Biochemist: The target is a bacterial gamma-glutamylcyclotransferase AIG2-like domain-containing protein, with this sequence: MTAATVYLFSYGTLQDKAVQLANFGRELSGSADAMPGYEQSWVEITDPDVLATSGKTHHPILRPGSENSAPISGTVFQITPEELAAADSYEVSDYKRVSVVLQSGIEAWVYVSA

The starting design is a 94-residue minibinder: NSGNSPYRVGFKIERKPKYLIVLEELVKKLLKYSEENKKKGIRLIALELVEVDDKLFVMIVAKRKNVGKFMKVADKFLKEKLPEVPIDWFDIYF

Computed backbone of the complex, before any changes:
């Protein structure tokens, strides 16, 4: 293993092995961690076919919280810059990518509410 | 603008020979639906069938404005062919 890698914190379905294989072509190596200073919020699902088929009306997203917000549990992965670029292409309209310091002290990228 | 961005949805089922046969038929059905509707701009971007542990995972990728159409076709087909299997669709997100 050579090279520049970056840390990506995931609180959603990217933590699933099948999702990783489908999107990156490999299972990612990660460890449990938590992200302070944010809280869970929601994105409304507005596509009528998605609503009718899935039965879901919202999906989770993070937004800034307060110092009293409980840390958000998730997984920190070590990925390549190319893999980070692929993650950027998932969903651009609801999310922005920011850098945070996780509870472990690791500085990681995370996708939060735009 | 967001309607043209790729959007990813999926579901998992147990890895059984009967289900694999049905999922292969589903792939063909979704590809055919995409071809029949390409002039309307309703095209499948990607369709993945992945085996992990004792499960099969299906991921559908299409423009955000179109993904629901593929989900609807898939869900109707699965309810017809595998009525004993509850399909729990999930969005793929961070």
């Amino acid at each position: 293993m050579t090279a520049a890698t970056v840390y990506l914190f995931s609180y959603g379905t990217l933590q699933d092995k099948a999702v990783q294989l489908a999107n990156f072509g490999r299972e990612l190596s990660g460890s449990a961690d938590a992200m302070p200073g944010y809280e869970q919020s929601w994105v409304e699902i507005t596509d009528p076919d998605v609503l009718a088929t899935s039965g879901k009306t919202h999906h989770p997203i993070l937004r800034p919280g307060s110092e009293n917000s409980a840390p958000i549990s998730g997984t920190v992965f070590q990925i390549t810059p190319e893999e980070l670029a692929a993650a950027d292409s998932y969903e651009v309209s609801d999310y922005k990518r920011v850098s945070v310091v996780l509870q472990s002290g690791i500085e990681a990228w995370v996708y939060v509410s735009a | 603008n967001s309607g043209n961005s790729p959007y990813r949805v999926g579901f998992k089922i147990e890895r059984k020979p009967k289900y694999l046969i049905v999922l292969e038929e589903l792939v063909k059905k979704l590809l055919k639906y995409s071809e029949e509707n390409k002039k309307k701009g309703i095209r499948l971007i990607a369709l993945e069938l992945v085996e992990v542990d004792d499960k099969l995972f299906v991921m559908i990728v299409a423009k955000r404005k179109n993904v629901g159409k593929f989900m609807k076709v898939a869900d109707k087909f699965l309810k017809e062919k595998l009525p004993e299997v509850p399909i729990d669709w999930f969005d793929i997100y961070f």

How does it sit?

Structural biologist: Its strands lay Val50, Val52, Phe57 and Met59 against the target helix bearing Ala18 and Ala22. Its second helix meets the target's Val50 and Thr53, and its tail, ending in Tyr93 and Phe94, runs along the target's Ser10 to Leu14. All structures and binding outcomes here are computed, with no measurements behind them.

Biochemist: Take binder Asp75 to Leu, in the second helix, where it rests against target Thr53. Tighter, looser or the same?

Structural biologist: Far looser, by prediction, with no reliable pose. This site may need a polar side chain, though that modest contact hardly explains so large a loss.

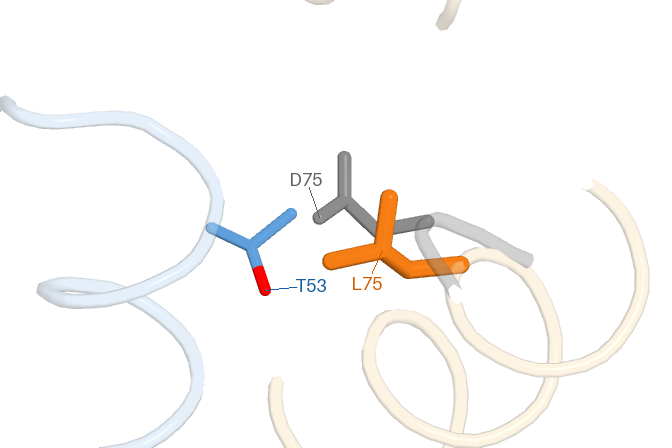
Asp75 to Leu near target Thr53, with the old side chain gray, the new one orange and target residues blue. Each close-up shows one of several predicted models, with close polar atoms joined by dashes; the text goes by what most predictions agree on, which may be fewer bonds.

Biochemist: Terminal Phe94 hydrogen-bonds through its backbone to the target's Ser10, Tyr11 and Gly12, and nestles among Ala87, Tyr90, Tyr95 and Tyr111. How does Phe94 to Leu compare?

Structural biologist: It is predicted to bind far more weakly, and cannot be placed with confidence. Leucine is hydrophobic too, but this tyrosine-rich pocket probably wants a flat ring.

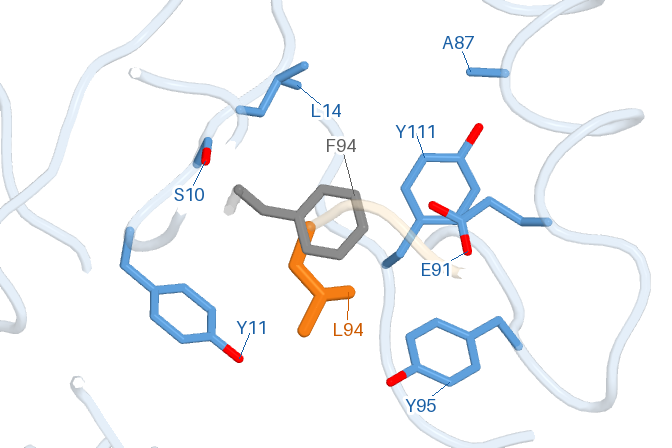
Phe94 to Leu, with target residues including Tyr11, Ala87, Tyr95 and Tyr111.

Biochemist: Asp88, in the tail, only grazes target Lys56. Does binding shift with Asp88 to Gln?

Structural biologist: Not appreciably, in the model. Glutamine finds no steady partner, and the binder loses backbone hydrogen bonds from Trp89 to target Lys56 and from Asp91 to target Thr13. The charge seems to contribute little in this parent.

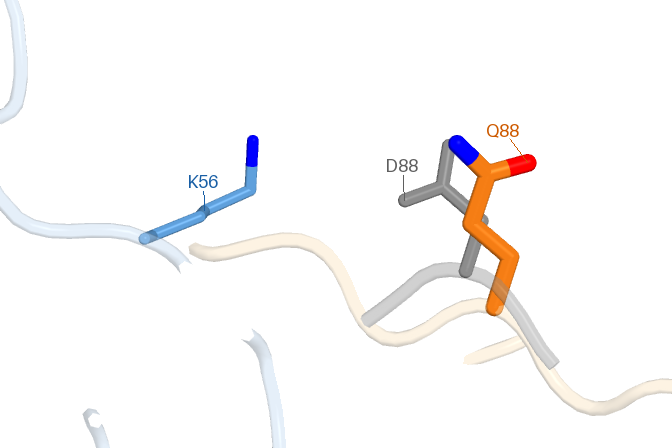
Asp88 to Gln beside target Lys56.

Biochemist: Tyr93 lies against the target's Gly12, Thr13 and Pro60, with backbone hydrogen bonds to Thr13 and Leu14. What does Tyr93 to Ile do to affinity?

Structural biologist: It sharply reduces predicted affinity, leaving no dependable pose. A short, branched side chain presumably cannot cover the same surface, and may disturb the backbone pairing.

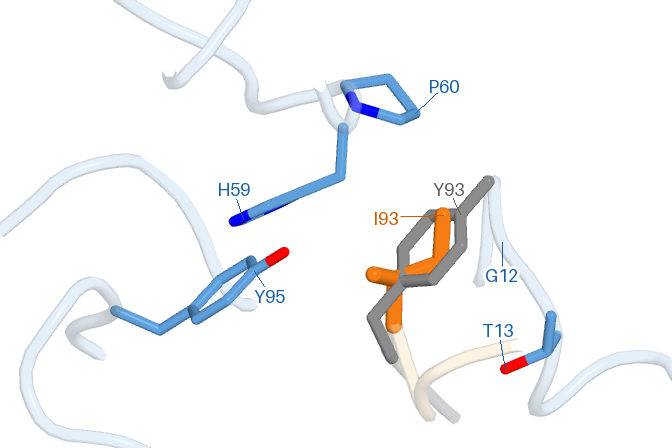
Tyr93 to Ile among target Gly12, Thr13, His59, Pro60 and Tyr95.

Biochemist: Glu48, on the second strand, just brushes target Ala22. Your verdict on Glu48 to Lys?

Structural biologist: Far tighter, as computed, and this variant becomes the parent. Lysine settles against Ala22. Binder Arg8 gains a salt bridge to target Glu91, while binder Ser5 and Val52 reach target Ser93 and Leu21, respectively. The tail gives up contacts from Asp91 to target Thr13 and Phe94 to target Tyr95. Lysine's long hydrocarbon stem may suit alanine, and its charge may suit this acidic target.

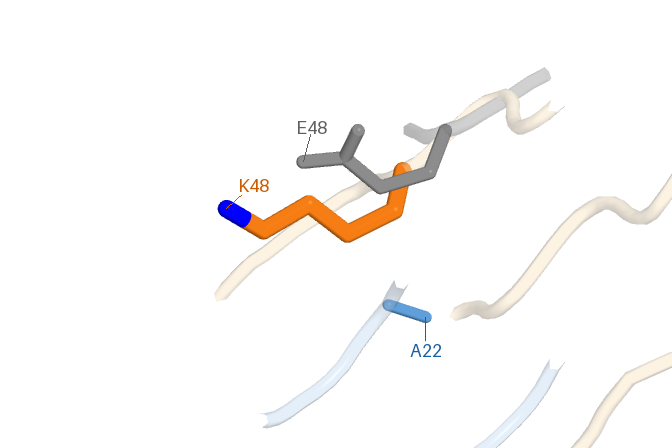
Glu48 to Lys beside target Ala22.

Biochemist: Phe57, on the third strand, covers the target's Ala18, Val19 and Ala22. How does Phe57 to Met compare?

Structural biologist: It is expected to bind much like the parent, which stays. Methionine keeps Ala18 and Val19 but loses Ala22, while binder Val50 picks up Ala18. A flexible hydrophobic chain apparently suffices here.

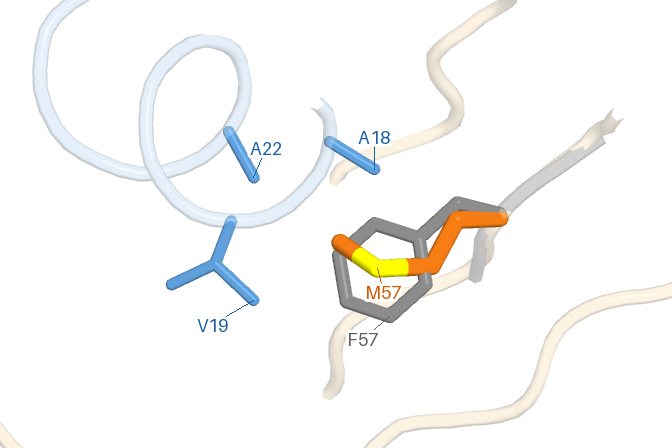
Phe57 to Met against target Ala18, Val19 and Ala22.

Biochemist: Pro6, on the first strand, skims the target's Ser89, Tyr90 and Val92. Any shift with Pro6 to Leu?

Structural biologist: No real shift is predicted, so proline stays. Leucine skims those residues and target Ser93, whose hydrogen bond with binder Ser5 disappears. The position seems peripheral.

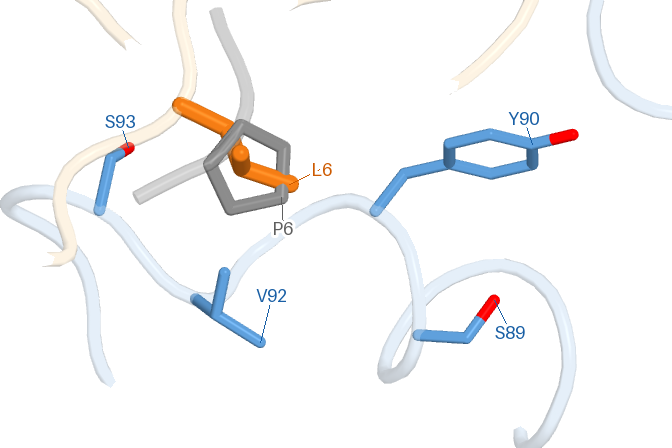
Pro6 to Leu near target Ser89, Tyr90, Val92 and Ser93.

Biochemist: Asp91, in the tail, now leans on target His59. What does Asp91 to His do?

Structural biologist: It raises predicted affinity, giving a new parent that also carries Lys48. Histidine keeps the His59 contact and binder Tyr93 gains target Tyr95, although binder Ser5 loses its hydrogen bond to target Ser93. A largely neutral ring may fit beside His59 better than a carboxylate.

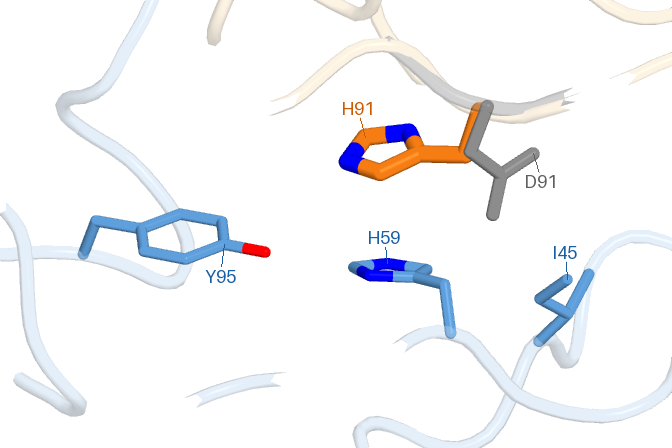
Asp91 to His with target Ile45, His59 and Tyr95.

Biochemist: Gly10, on the first strand, has no steady target contact. Is Gly10 to Ala tighter or looser?

Structural biologist: About the same, by prediction, so it is not kept. Alanine makes no lasting contact either, and the strand seems to have room for its methyl group.

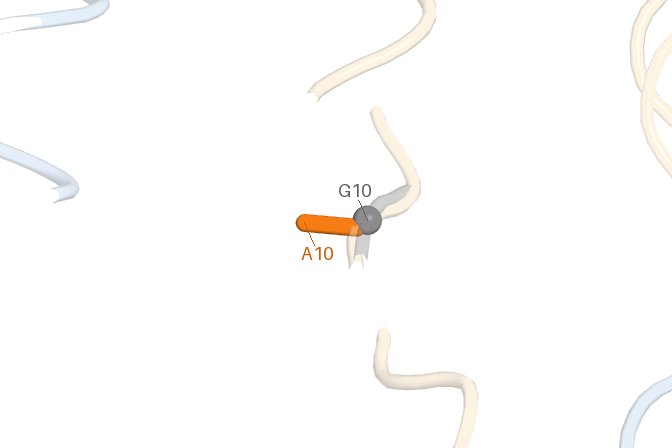
Gly10 to Ala, with no target residue close enough to draw.

Biochemist: Glu25, in the first helix, also has no regular target partner. How does Glu25 to Lys compare?

Structural biologist: Modelled binding matches the parent's, which stands. Lysine stays clear of the target too, suggesting that extra positive charge does not help just anywhere.

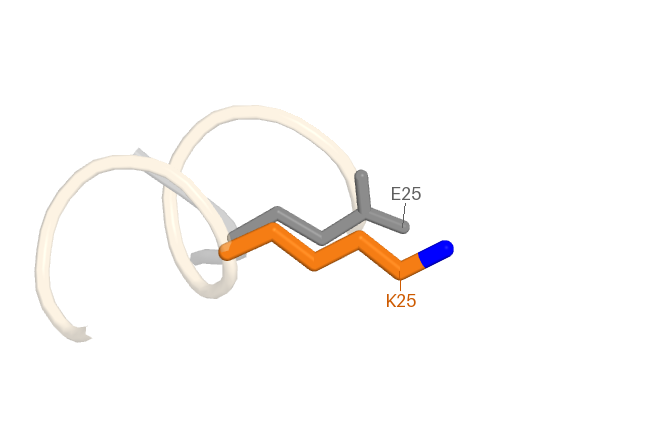
Glu25 to Lys, with no target residue near enough to show.

Biochemist: Met59, on the third strand, lies across the target's Ala22 and Asn23. Does Met59 to Thr shift binding?

Structural biologist: Steeply downward, in the prediction. Threonine scarcely reaches Ala22, and the binder repositions. Some contacts appear, including binder Phe57 with target Leu21, but binder Lys12, Lys48 and Val50 lose target Asp16, Ala22 and Leu21, respectively. Methionine's nonpolar length probably helps seat the sheet on the helix.

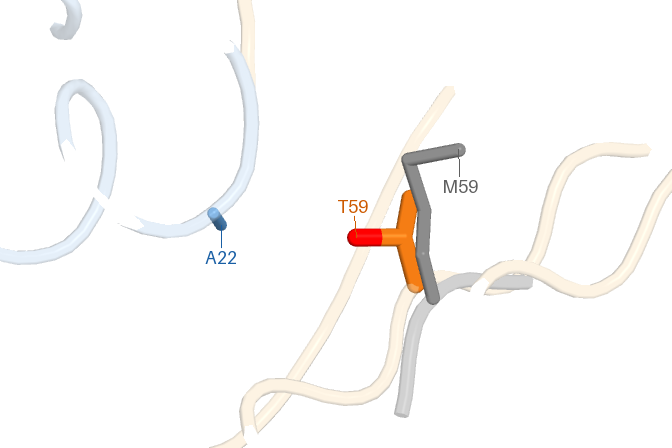
Met59 to Thr near target Ala22, with the old binder laid onto the new pose.

Biochemist: Arg64, in the second helix, hydrogen-bonds to target Ser93 and forms a salt bridge with target Asp94. What does Arg64 to Lys do?

Structural biologist: It leaves predicted affinity about where it was, and arginine stays. Lysine keeps the salt bridge without the hydrogen bond, which therefore looks dispensable.

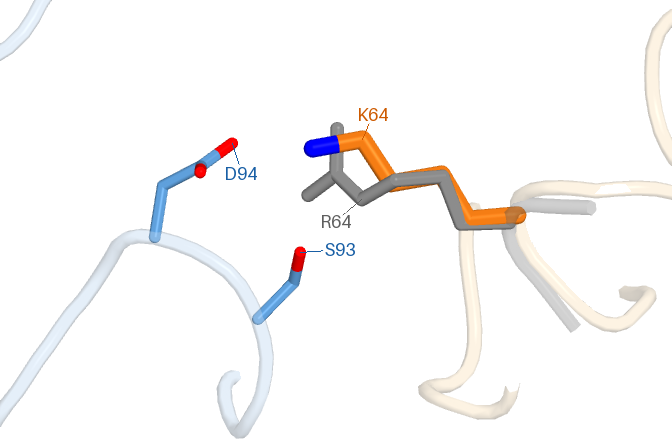
Arg64 to Lys beside target Ser93 and Asp94.

Biochemist: Lys48 rests against target Ala22. With His91 now in the binder, what is the verdict on Lys48 to Glu?

Structural biologist: Far looser, as modelled. Glutamate makes no steady contact. The tail gains some contacts, but binder Val52 leaves target Leu21, and salt bridges break between binder Arg8 and target Glu91 and between binder Asp53 and target Lys17. This mirrors the forward substitution, suggesting that lysine helps position the wider interface.

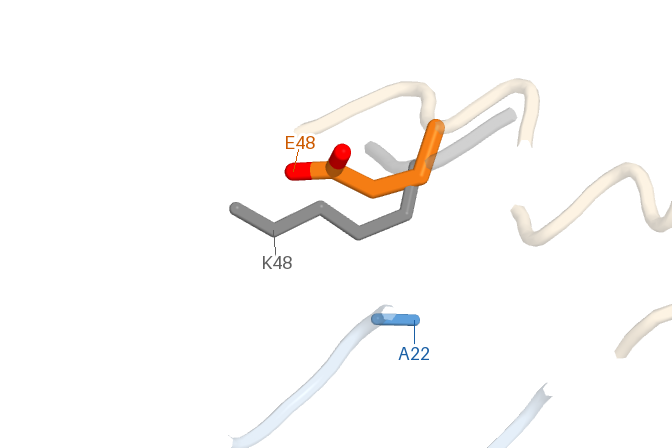
Lys48 to Glu beside target Ala22.

Biochemist: Phe94 keeps its backbone bonds in this parent and contacts the target's Leu14, Asn23, Phe24, Ala87, Glu91 and Tyr111. How does Phe94 to Ser compare?

Structural biologist: It is predicted to bind more weakly. The backbone bonds survive, but of the packing only Tyr111 remains, while binder Ser5 gains target Val92. As with leucine, the missing ring is the likely cause. The contacts don't explain why serine costs less, and the parents differ.

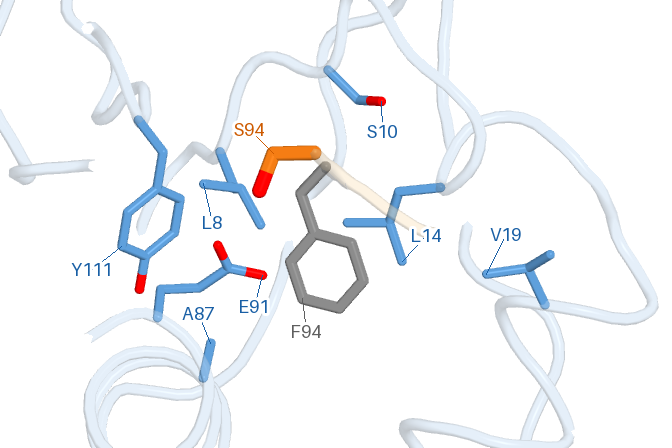
Phe94 to Ser, with target residues including Leu14, Ala87, Glu91 and Tyr111.

Biochemist: Asp88 now forms a salt bridge with target Lys56. Any shift with Asp88 to Gly?

Structural biologist: Downward, by prediction. The bridge goes, and binder Phe90 loses target Thr13. Binder Tyr93 loses target Tyr95 but gains a backbone bond to target Leu14. Glutamine was tolerated when there was no bridge to lose, so either the bridge matters now or glycine makes the tail too flexible.

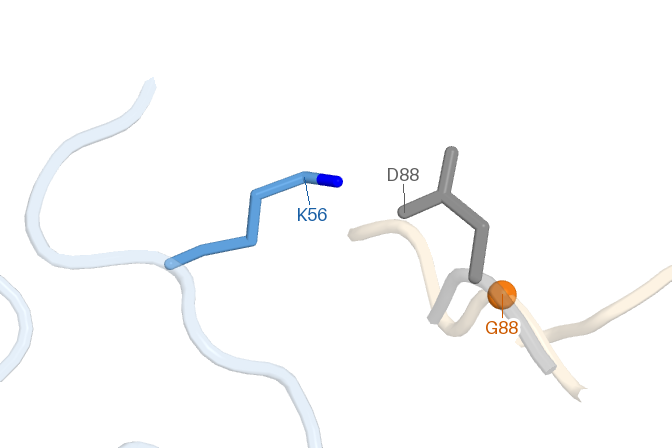
Asp88 to Gly near target Lys56.

Biochemist: Asp53, in a loop between strands, forms a salt bridge with target Lys17. What does Asp53 to Trp do?

Structural biologist: It greatly reduces computed affinity. Tryptophan finds no stable partner and the binder moves. Despite new contacts elsewhere, binder Lys12, Lys48 and Val50 again lose their partners on the target. The lost charge, the added bulk or a distorted turn could be responsible.

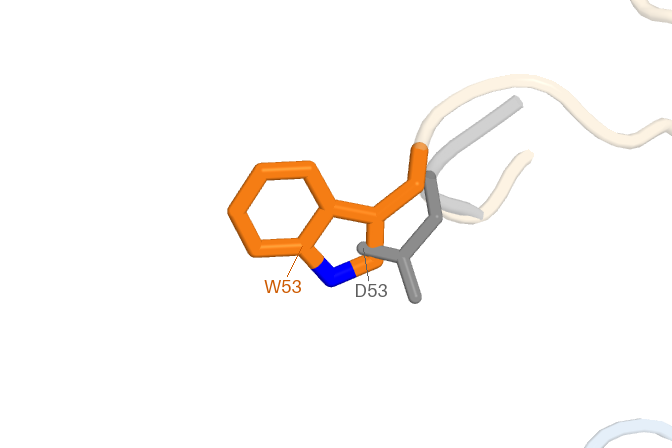
Asp53 to Trp, with the old binder laid onto the new pose and no target residue close enough to draw.

Biochemist: Lys72, in the second helix, lies against target Asp49 and forms a salt bridge with it. Your verdict on Lys72 to His?

Structural biologist: Much the same in the model, so lysine stays. Histidine loses Asp49 and only brushes target Thr53. That bridge seems to add little, perhaps because water competes for it.

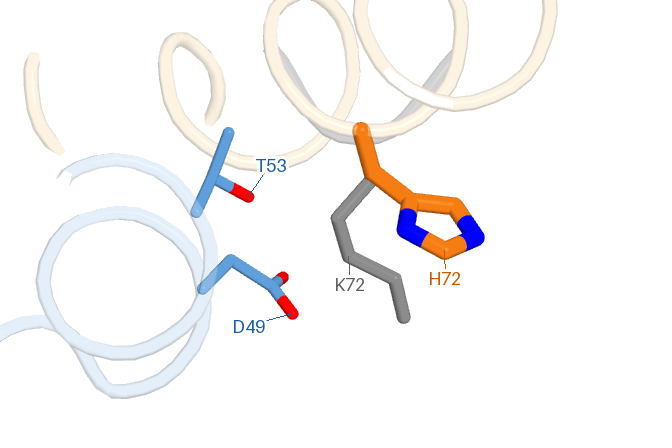
Lys72 to His near target Asp49 and Thr53.

Biochemist: Next door, Met71 sits against the target's Val50 and Thr53. How does Met71 to Thr compare?

Structural biologist: It is expected to bind more weakly than the parent. Threonine hydrogen-bonds to Thr53 but loses target Val50, while binder Lys72 loses its bridge to target Asp49 and binder Phe94 loses target Glu91. The new bond apparently cannot replace hydrophobic packing.

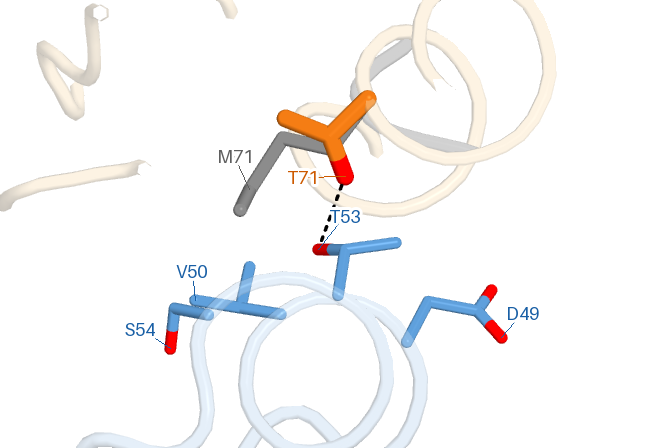
Met71 to Thr with target Asp49, Val50, Thr53 and Ser54.

Biochemist: Which design comes out best?

Structural biologist: The one carrying Glu48 to Lys and Asp91 to His. It is predicted to bind far better than the start, with a confidently modelled interface: NSGNSPYRVGFKIERKPKYLIVLEELVKKLLKYSEENKKKGIRLIALKLVEVDDKLFVMIVAKRKNVGKFMKVADKFLKEKLPEVPIDWFHIYF

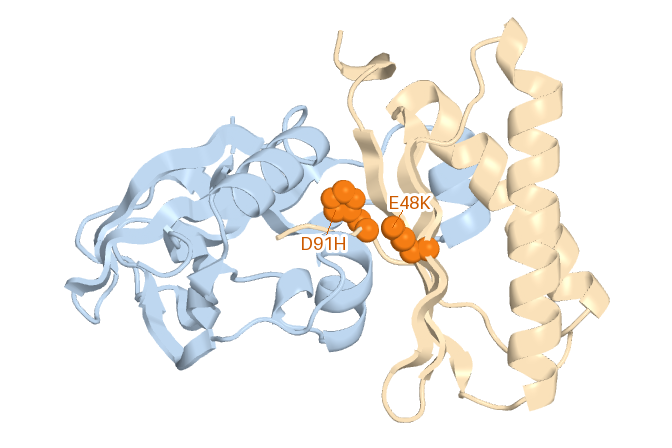
The final complex, with the target pale blue, the binder pale orange and side chains that differ from the start as orange spheres.

Biochemist: So what does this target want from a binder?

Structural biologist: The predictions favor aromatic residues at binder positions 93 and 94, with their backbone paired to the target's Ser10 to Thr13. They favor long nonpolar side chains at binder 59 and 71, over target Ala22 and Val50 respectively, along with lysine at 48 and histidine at 91. Aspartate is best kept at binder 53, facing target Lys17, at 75, beside target Thr53, and at 88 when it pairs with target Lys56.

There is more latitude at binder 6, 10, 25 and 72, while 57 accepts methionine and 64 accepts lysine. The predictions argue against removing the tail's aromatic rings, shortening either interface methionine to threonine, or placing glutamate at 48, tryptophan at 53, leucine at 75 or glycine at 88.